# Minibinder mutations at the interface with a YCII-related protein

The target is a YCII-related domain-containing protein from Pseudomonadota.

Target sequence: MKFYLCKYIPPRADFLASMTGDEREWMRQHGAFLDELLDRGLIVAHGPVMDPGGGYGLSLYRIADDQDIQAITSQDPIVRNGAGHYEHHPMLHLSVHG

Starting binder sequence: SKLMRRLVKAFQEVAEELHEKKKGDEDLYIYMLYLVGLYLAVANGDWEKVEKMLKNMSEEDKKALKPFLDKLFKKLEKAFKADAAEQGEEQ

Computed backbone of the complex, before any changes:
Amino acid sequence: MKFYLCKYIPPRADFLASMTGDEREWMRQHGAFLDELLDRGLIVAHGPVMDPGGGYGLSLYRIADDQDIQAITSQDPIVRNGAGHYEHHPMLHLSVHG
Amino acid sequence: SKLMRRLVKAFQEVAEELHEKKKGDEDLYIYMLYLVGLYLAVANGDWEKVEKMLKNMSEEDKKALKPFLDKLFKKLEKAFKADAAEQGEEQ
């Protein structure tokens, strides 16, 4: 198993204050994408982070050694539509309840 | 700061209620993101951005969030009032 801390970074600083109708739909699809990964067990948690330097979406991955993190996150509808990008940070280990 | 801790608490309490009452809603993630954006604007004292965010919401989103936003702004008023009272008492 390998572990990543992934951050979804919005495309601009005022994104949440200025989403178009299309961008709002892509954000809905982004949320659904994360929930699907959670249901499949590819992520163990996700949620939005209130960082004073800029809000972002956190997701914690636990994936098989033969899986490609960039191949997974590139499928996120909001990234496919050009509204933001991911940072992928390898984690040494991930301890969870349960 | 004490004010910042009060602000975070207010947003977390509303987010907890929102999550409980809107569990399973397709738009729950978007609603949480609106709370994050409002927090960042309030924490920076950017009331113009607060107003911009509220104006940019669709009428459907505004209707869905109204009871939560009403509670939020009441909690924020209390937080600022409590902070001001503590500043006066410490003088």

All structures here are predicted, and every change in binding is computed from them rather than measured.

## Helix 2 and the target surface it faces

The first design carries L33W in the binder's helix 2, a mutation predicted to strengthen binding greatly. Leu33 rests against the target's Leu16, Met27 and Pro48. Tryptophan keeps these partners and also reaches the target's Tyr8, Pro10, Gly55, Tyr56 and Gly57, while binder Leu40 picks up target Gly54. The broad indole ring probably fills a largely nonpolar hollow that leucine only partly occupies, and glycines, having no side chain, can let a ring lie close to the backbone. This variant becomes the working design.

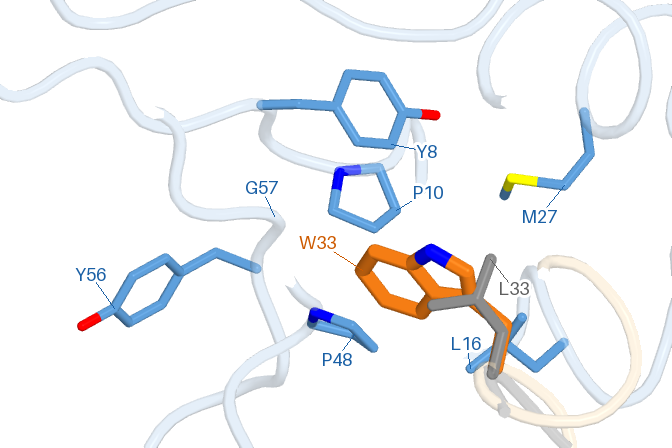
L33W, with the old side chain in gray, the new one in orange, and target residues including Tyr8, Leu16, Met27 and Pro48 in blue. Here and below, any dashes link polar atoms that lie close in one sampled model; the description keeps to bonds found in a majority of the models.

Farther along helix 2, Y39V leaves the modelled interface about as good as before. Valine touches target Met50 as tyrosine does, and binder Leu40 shifts from target Gly54 to Met50. A small nonpolar side chain appears sufficient beside this methionine, but it offers no advantage, so Tyr39 stays.

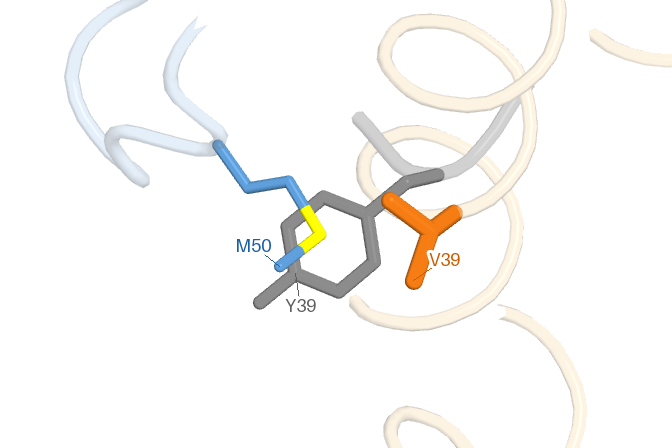
Y39V beside the target's Met50.

V36Y, one helical turn from Trp33, is predicted to destabilize the complex. Val36 sits against the target's Pro48 and Met50. Tyrosine keeps Met50 and forms a hydrogen bond to its backbone, but gives up Pro48. Nearby, binder Trp33 gains Met50 while losing target Tyr8 and Gly57, and binder Ile30 trades target Arg28 for Met19. The bulky ring may unseat its neighbors at a cost that the hydrogen bond cannot repay. Val36 is retained.

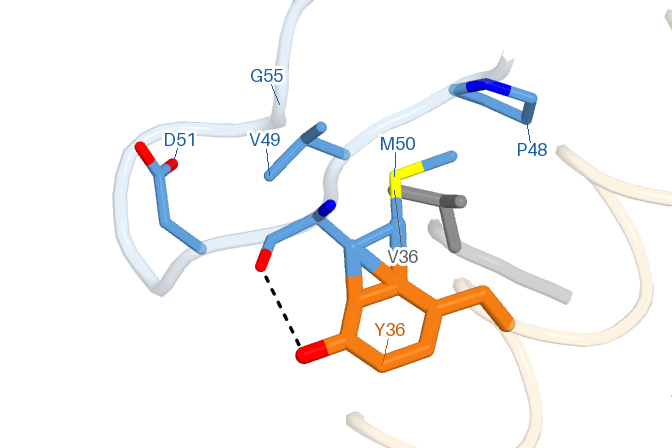
V36Y with the target's Pro48, Val49, Met50, Asp51 and Gly55.

With Y34F, also in helix 2, the modelled interface deteriorates sharply. Tyr34 lies against target Met19, whereas phenylalanine finds no lasting partner. The hydrogen bond from binder Tyr29 to target His30 disappears, as do the salt bridge from binder Lys52 to target Asp14 and the contact of Trp33 with target Pro10. New contacts of binder Val36 with target Leu16 and binder Lys49 with target Ala17 evidently do not compensate. Only a hydroxyl is removed, so that group may help position the ring, although no hydrogen bond from it is seen. The mutation is dropped.

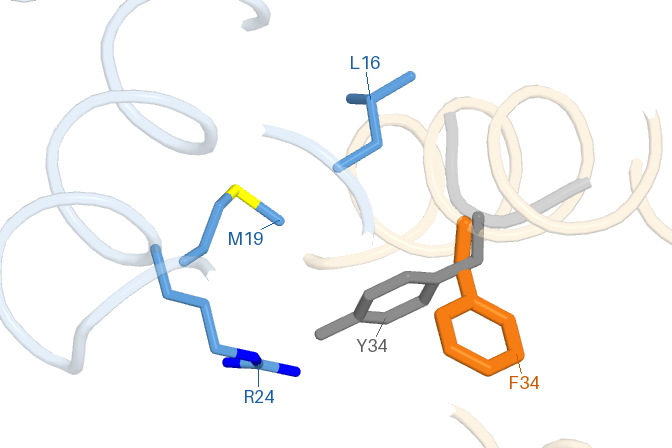
Y34F near the target's Leu16, Met19 and Arg24.

At the beginning of helix 2, D27N makes little difference to predicted binding. Asp27 forms a salt bridge with target Arg24, and asparagine, similar in shape but neutral, forms a hydrogen bond to the same residue. A polar partner for the arginine seems to be enough at this position, even without a charge. The working design keeps Asp27.

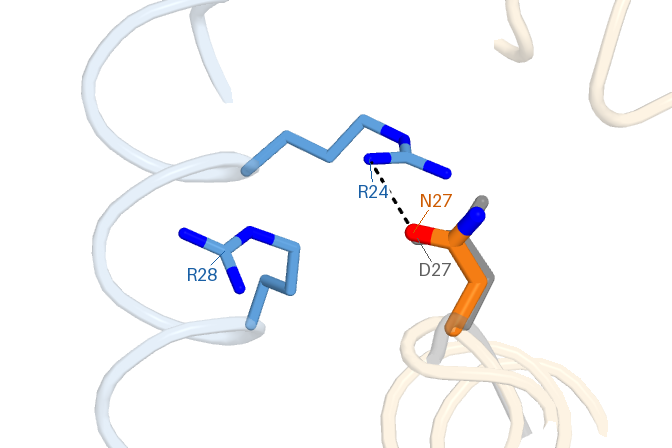
D27N with the target's Arg24 and Arg28.

Y34K puts a flexible, positively charged side chain at position 34 and is strongly disfavored by the calculation. Like phenylalanine, lysine loses target Met19 and settles on nothing else. Binder Val36 again gains target Leu16, and binder Tyr29 again loses its hydrogen bond to target His30. Binder Lys52 now leaves both Asp14 and Ala17 of the target. Such similar damage from very different replacements suggests that the cause is the loss of tyrosine itself: neither a plain ring nor a long chain with a polar tip stands in for it. Tyr34 remains.

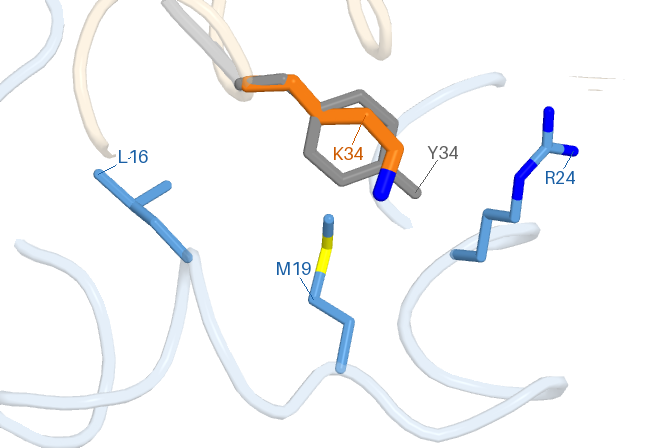
Y34K alongside the target's Leu16, Met19 and Arg24.

## The surrounding helices

A85E, in the binder's helix 4, is neutral in silico. Neither alanine nor glutamate makes a sustained contact with the target, so the added charge presumably has nothing to act on across the interface. It is not carried forward.

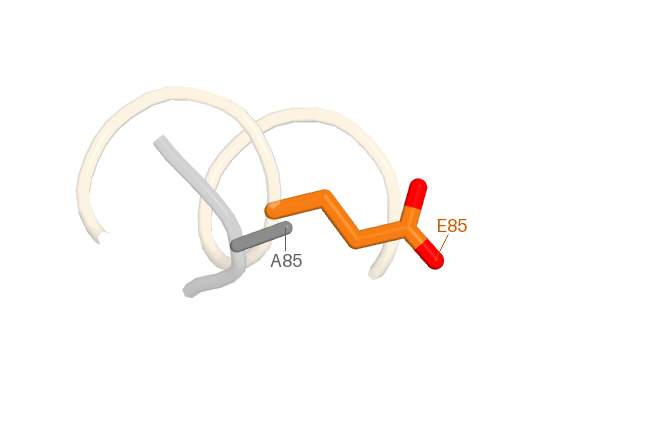
A85E, with no target residue near enough to be shown.

D61E, in the same helix, is predicted to weaken binding substantially. Both acids form a salt bridge with target Arg24, but glutamate is longer by a methylene group, and the arginine's other partners change. It loses the salt bridge with binder Asp27 and the packing from binder Ile30, and instead forms hydrogen bonds with binder Tyr34 and the backbone of binder Asn56. The extra length plausibly moves Arg24 into a less favorable arrangement, so conserving a charge need not conserve the geometry around it. Asp61 is kept.

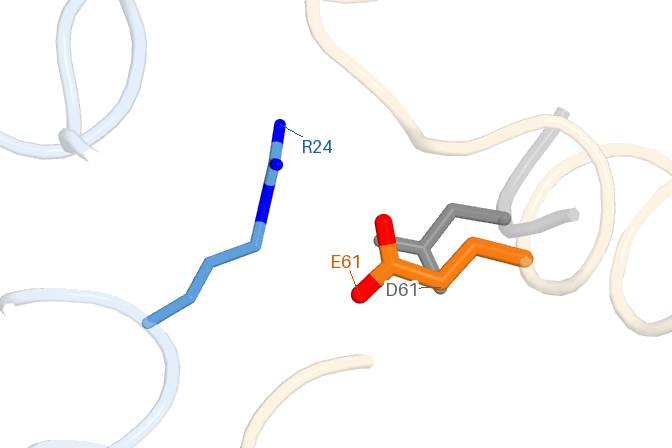
D61E next to the target's Arg24.

In helix 1, Q12V is neither favored nor disfavored by the calculation. Gln12 only grazes target Met50, and valine has no persistent contact at all. So marginal an interaction probably contributes little, and the working design is unchanged.

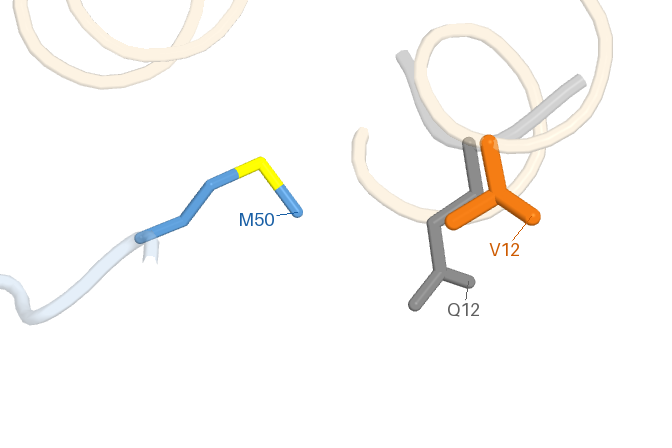
Q12V and the target's Met50.

The design with N56Y, in helix 3, underperforms in silico. Binder Asn56 nestles against the target's Ala17 and Ser18 and forms a hydrogen bond to the backbone of target Met19. Tyrosine merely brushes Ala17, although binder Leu40 gains target Pro52 elsewhere. Backbone hydrogen bonds require a particular distance and angle, which the short amide seems to supply and the long ring does not. Asn56 stays.

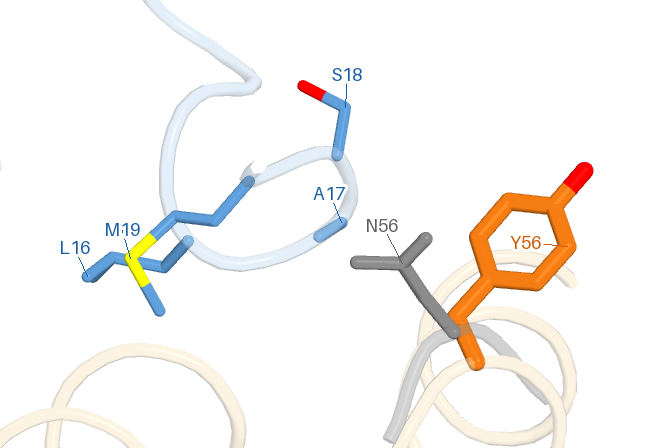
N56Y beside the target's Leu16, Ala17, Ser18 and Met19.

## Contacts around target Met27 and Arg24

Y29T, early in helix 2, is predicted to stabilize the complex. Tyr29 touches the target's Met27, His30, Gly31, Leu34 and His46, with a hydrogen bond to His30. Threonine retains only Met27 and Gly31, so the contacts alone do not explain the gain. One possibility is that the large ring is a tight fit against the target helix, and a compact residue lets the rest of helix 2 sit more comfortably. Thr29 joins Trp33 in the working design.

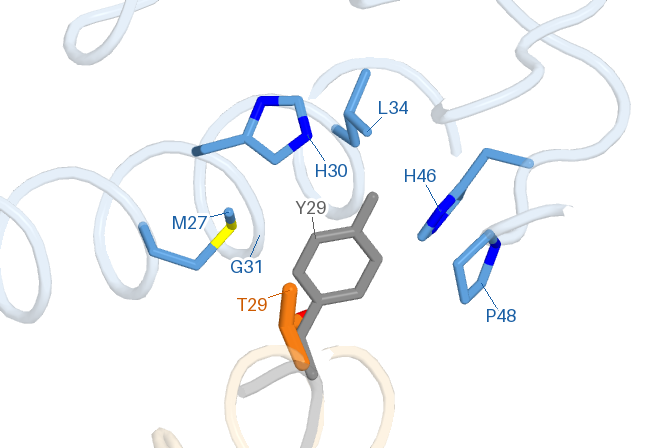
Y29T with target residues including Met27, His30, Gly31, Leu34 and His46.

S58L, in the loop between helices 3 and 4, leaves predicted binding essentially level. Serine has no regular target partner, while leucine leans on target Arg24. An arginine's aliphatic stem can accept nonpolar packing, but this added contact apparently brings no net benefit. Ser58 is retained.

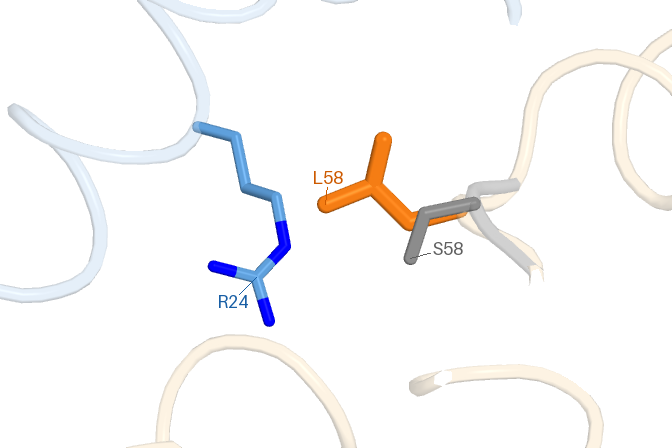
S58L near the target's Arg24.

## Contacts with the target's loops and Leu16–Ala17

The modelled interface improves with L40Q, toward the far end of helix 2. Leu40 touches target Gly54, and glutamine reaches Pro52 of the same loop as well. Binder Phe11 gains target Met50, binder Tyr39 gains target Asp51, and binder Val36 moves from Met50 to target Gly55. A glycine-rich loop exposes polar backbone groups, so an amide may suit it better than a purely nonpolar side chain, though no hydrogen bond from Gln40 appears. The working design now carries Thr29, Trp33 and Gln40.

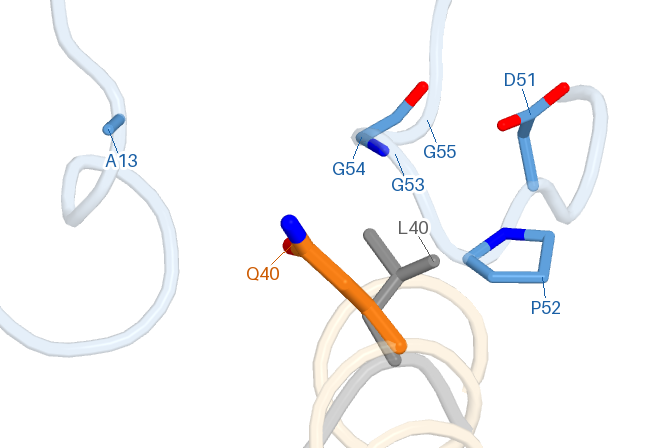
L40Q with the target's Ala13 and the stretch from Asp51 to Gly55.

The calculation disfavors M53R, in helix 3. Methionine and arginine both lie against the target's Leu16 and Ala17. Elsewhere, binder Glu26 gains a salt bridge with target Arg28, and binder Val36 loses target Gly55. Since the immediate partners are the same, the likely cost is chemical: a charged group that is normally well hydrated now sits by a nonpolar patch. Met53 remains.

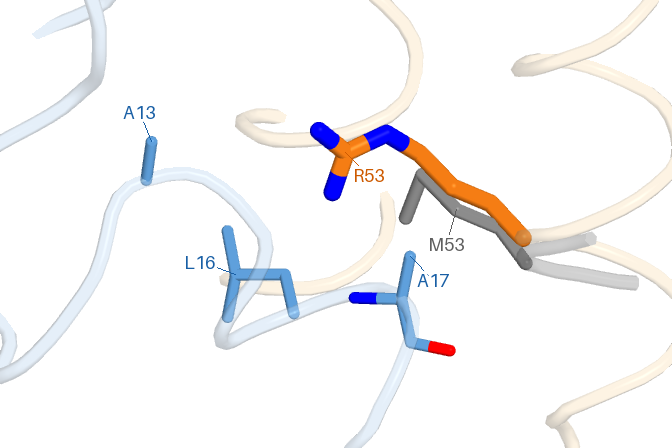
M53R with the target's Ala13, Leu16 and Ala17.

## Positions on helices 2 and 4

I30W, in helix 2, is predicted to weaken binding. Ile30 fits against Arg24, Met27 and Arg28 along a target helix. Tryptophan keeps Arg24 and reaches target Met19, but loses the others. Binder Tyr34 meanwhile loses Met19, and binder Trp33 and Val36 both leave target Gly55, with Val36 regaining target Met50. The indole may be competing with Tyr34 for space. The residue that helps at position 33 thus hurts one turn away, and Ile30 is kept.

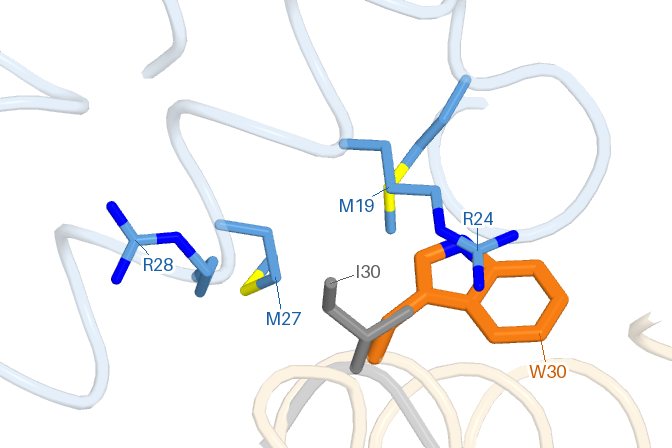
I30W among the target's Met19, Arg24, Met27 and Arg28.

A85E, now made in the background containing Thr29 and Gln40, again has no appreciable effect on computed binding. This helix 4 position still has no stable target contact with either side chain, consistent with a site outside the interface. Ala85 stays.

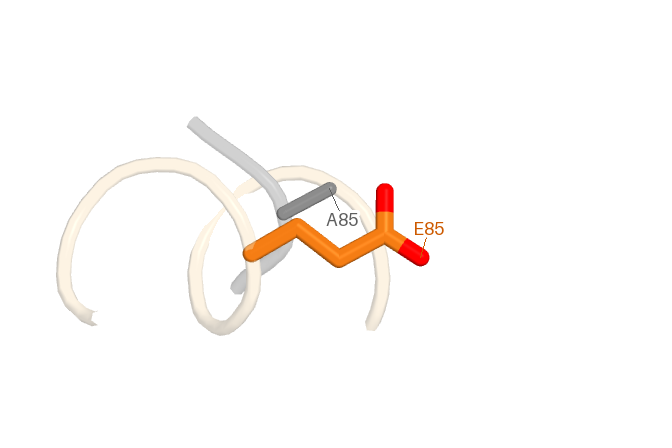
A85E in the updated design, with no target residue close enough to draw.

## The interface as a whole

The best design of the series combines Y29T, L33W and L40Q. It far outperforms the starting design in silico, and its interface is predicted with confidence.

Final binder sequence: SKLMRRLVKAFQEVAEELHEKKKGDEDLTIYMWYLVGLYQAVANGDWEKVEKMLKNMSEEDKKALKPFLDKLFKKLEKAFKADAAEQGEEQ

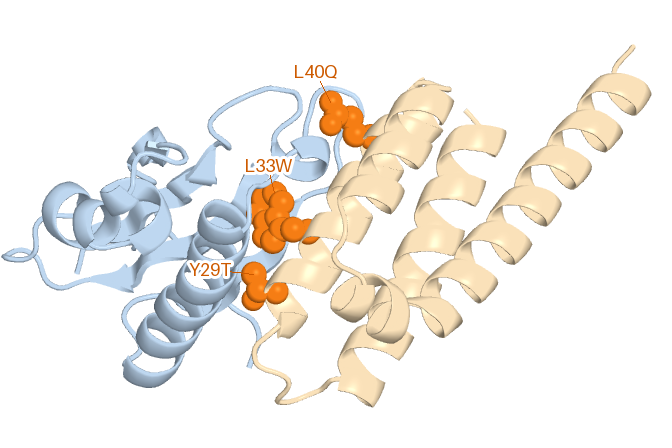
The final complex, with the target in pale blue, the binder in pale orange, and the side chains that differ from the start as orange spheres.

The predictions favor a binder anchored by helix 2, with a large aromatic side chain, Trp33, among the target's Tyr8, Leu16, Met27, Pro48 and Gly55 to Gly57. Around that anchor they prefer compact, branched residues: Thr29 and Ile30 against the target helix bearing Met27, and Val36 against target Pro48. They also strongly favor keeping Tyr34 against target Met19. Toward the end of helix 2, polar Gln40 is preferred over leucine beside target Pro52 and Gly54. Binder Ala43 and Asn44 also meet Pro52 in the final model, although no mutation tests them.

Outside helix 2, the calculations favor nonpolar Met53 on target Leu16 and Ala17, the short amide of Asn56 at the backbone of target Met19, and the short acid Asp61 at target Arg24. Binder positions 12, 27, 39, 58 and 85 tolerate the substitutions tried, without gain. For predicted binding, the changes to avoid are bulky rings at binder positions 29, 30, 36 and 56, arginine at 53, and above all replacing Tyr34 or lengthening Asp61, even with a close chemical relative.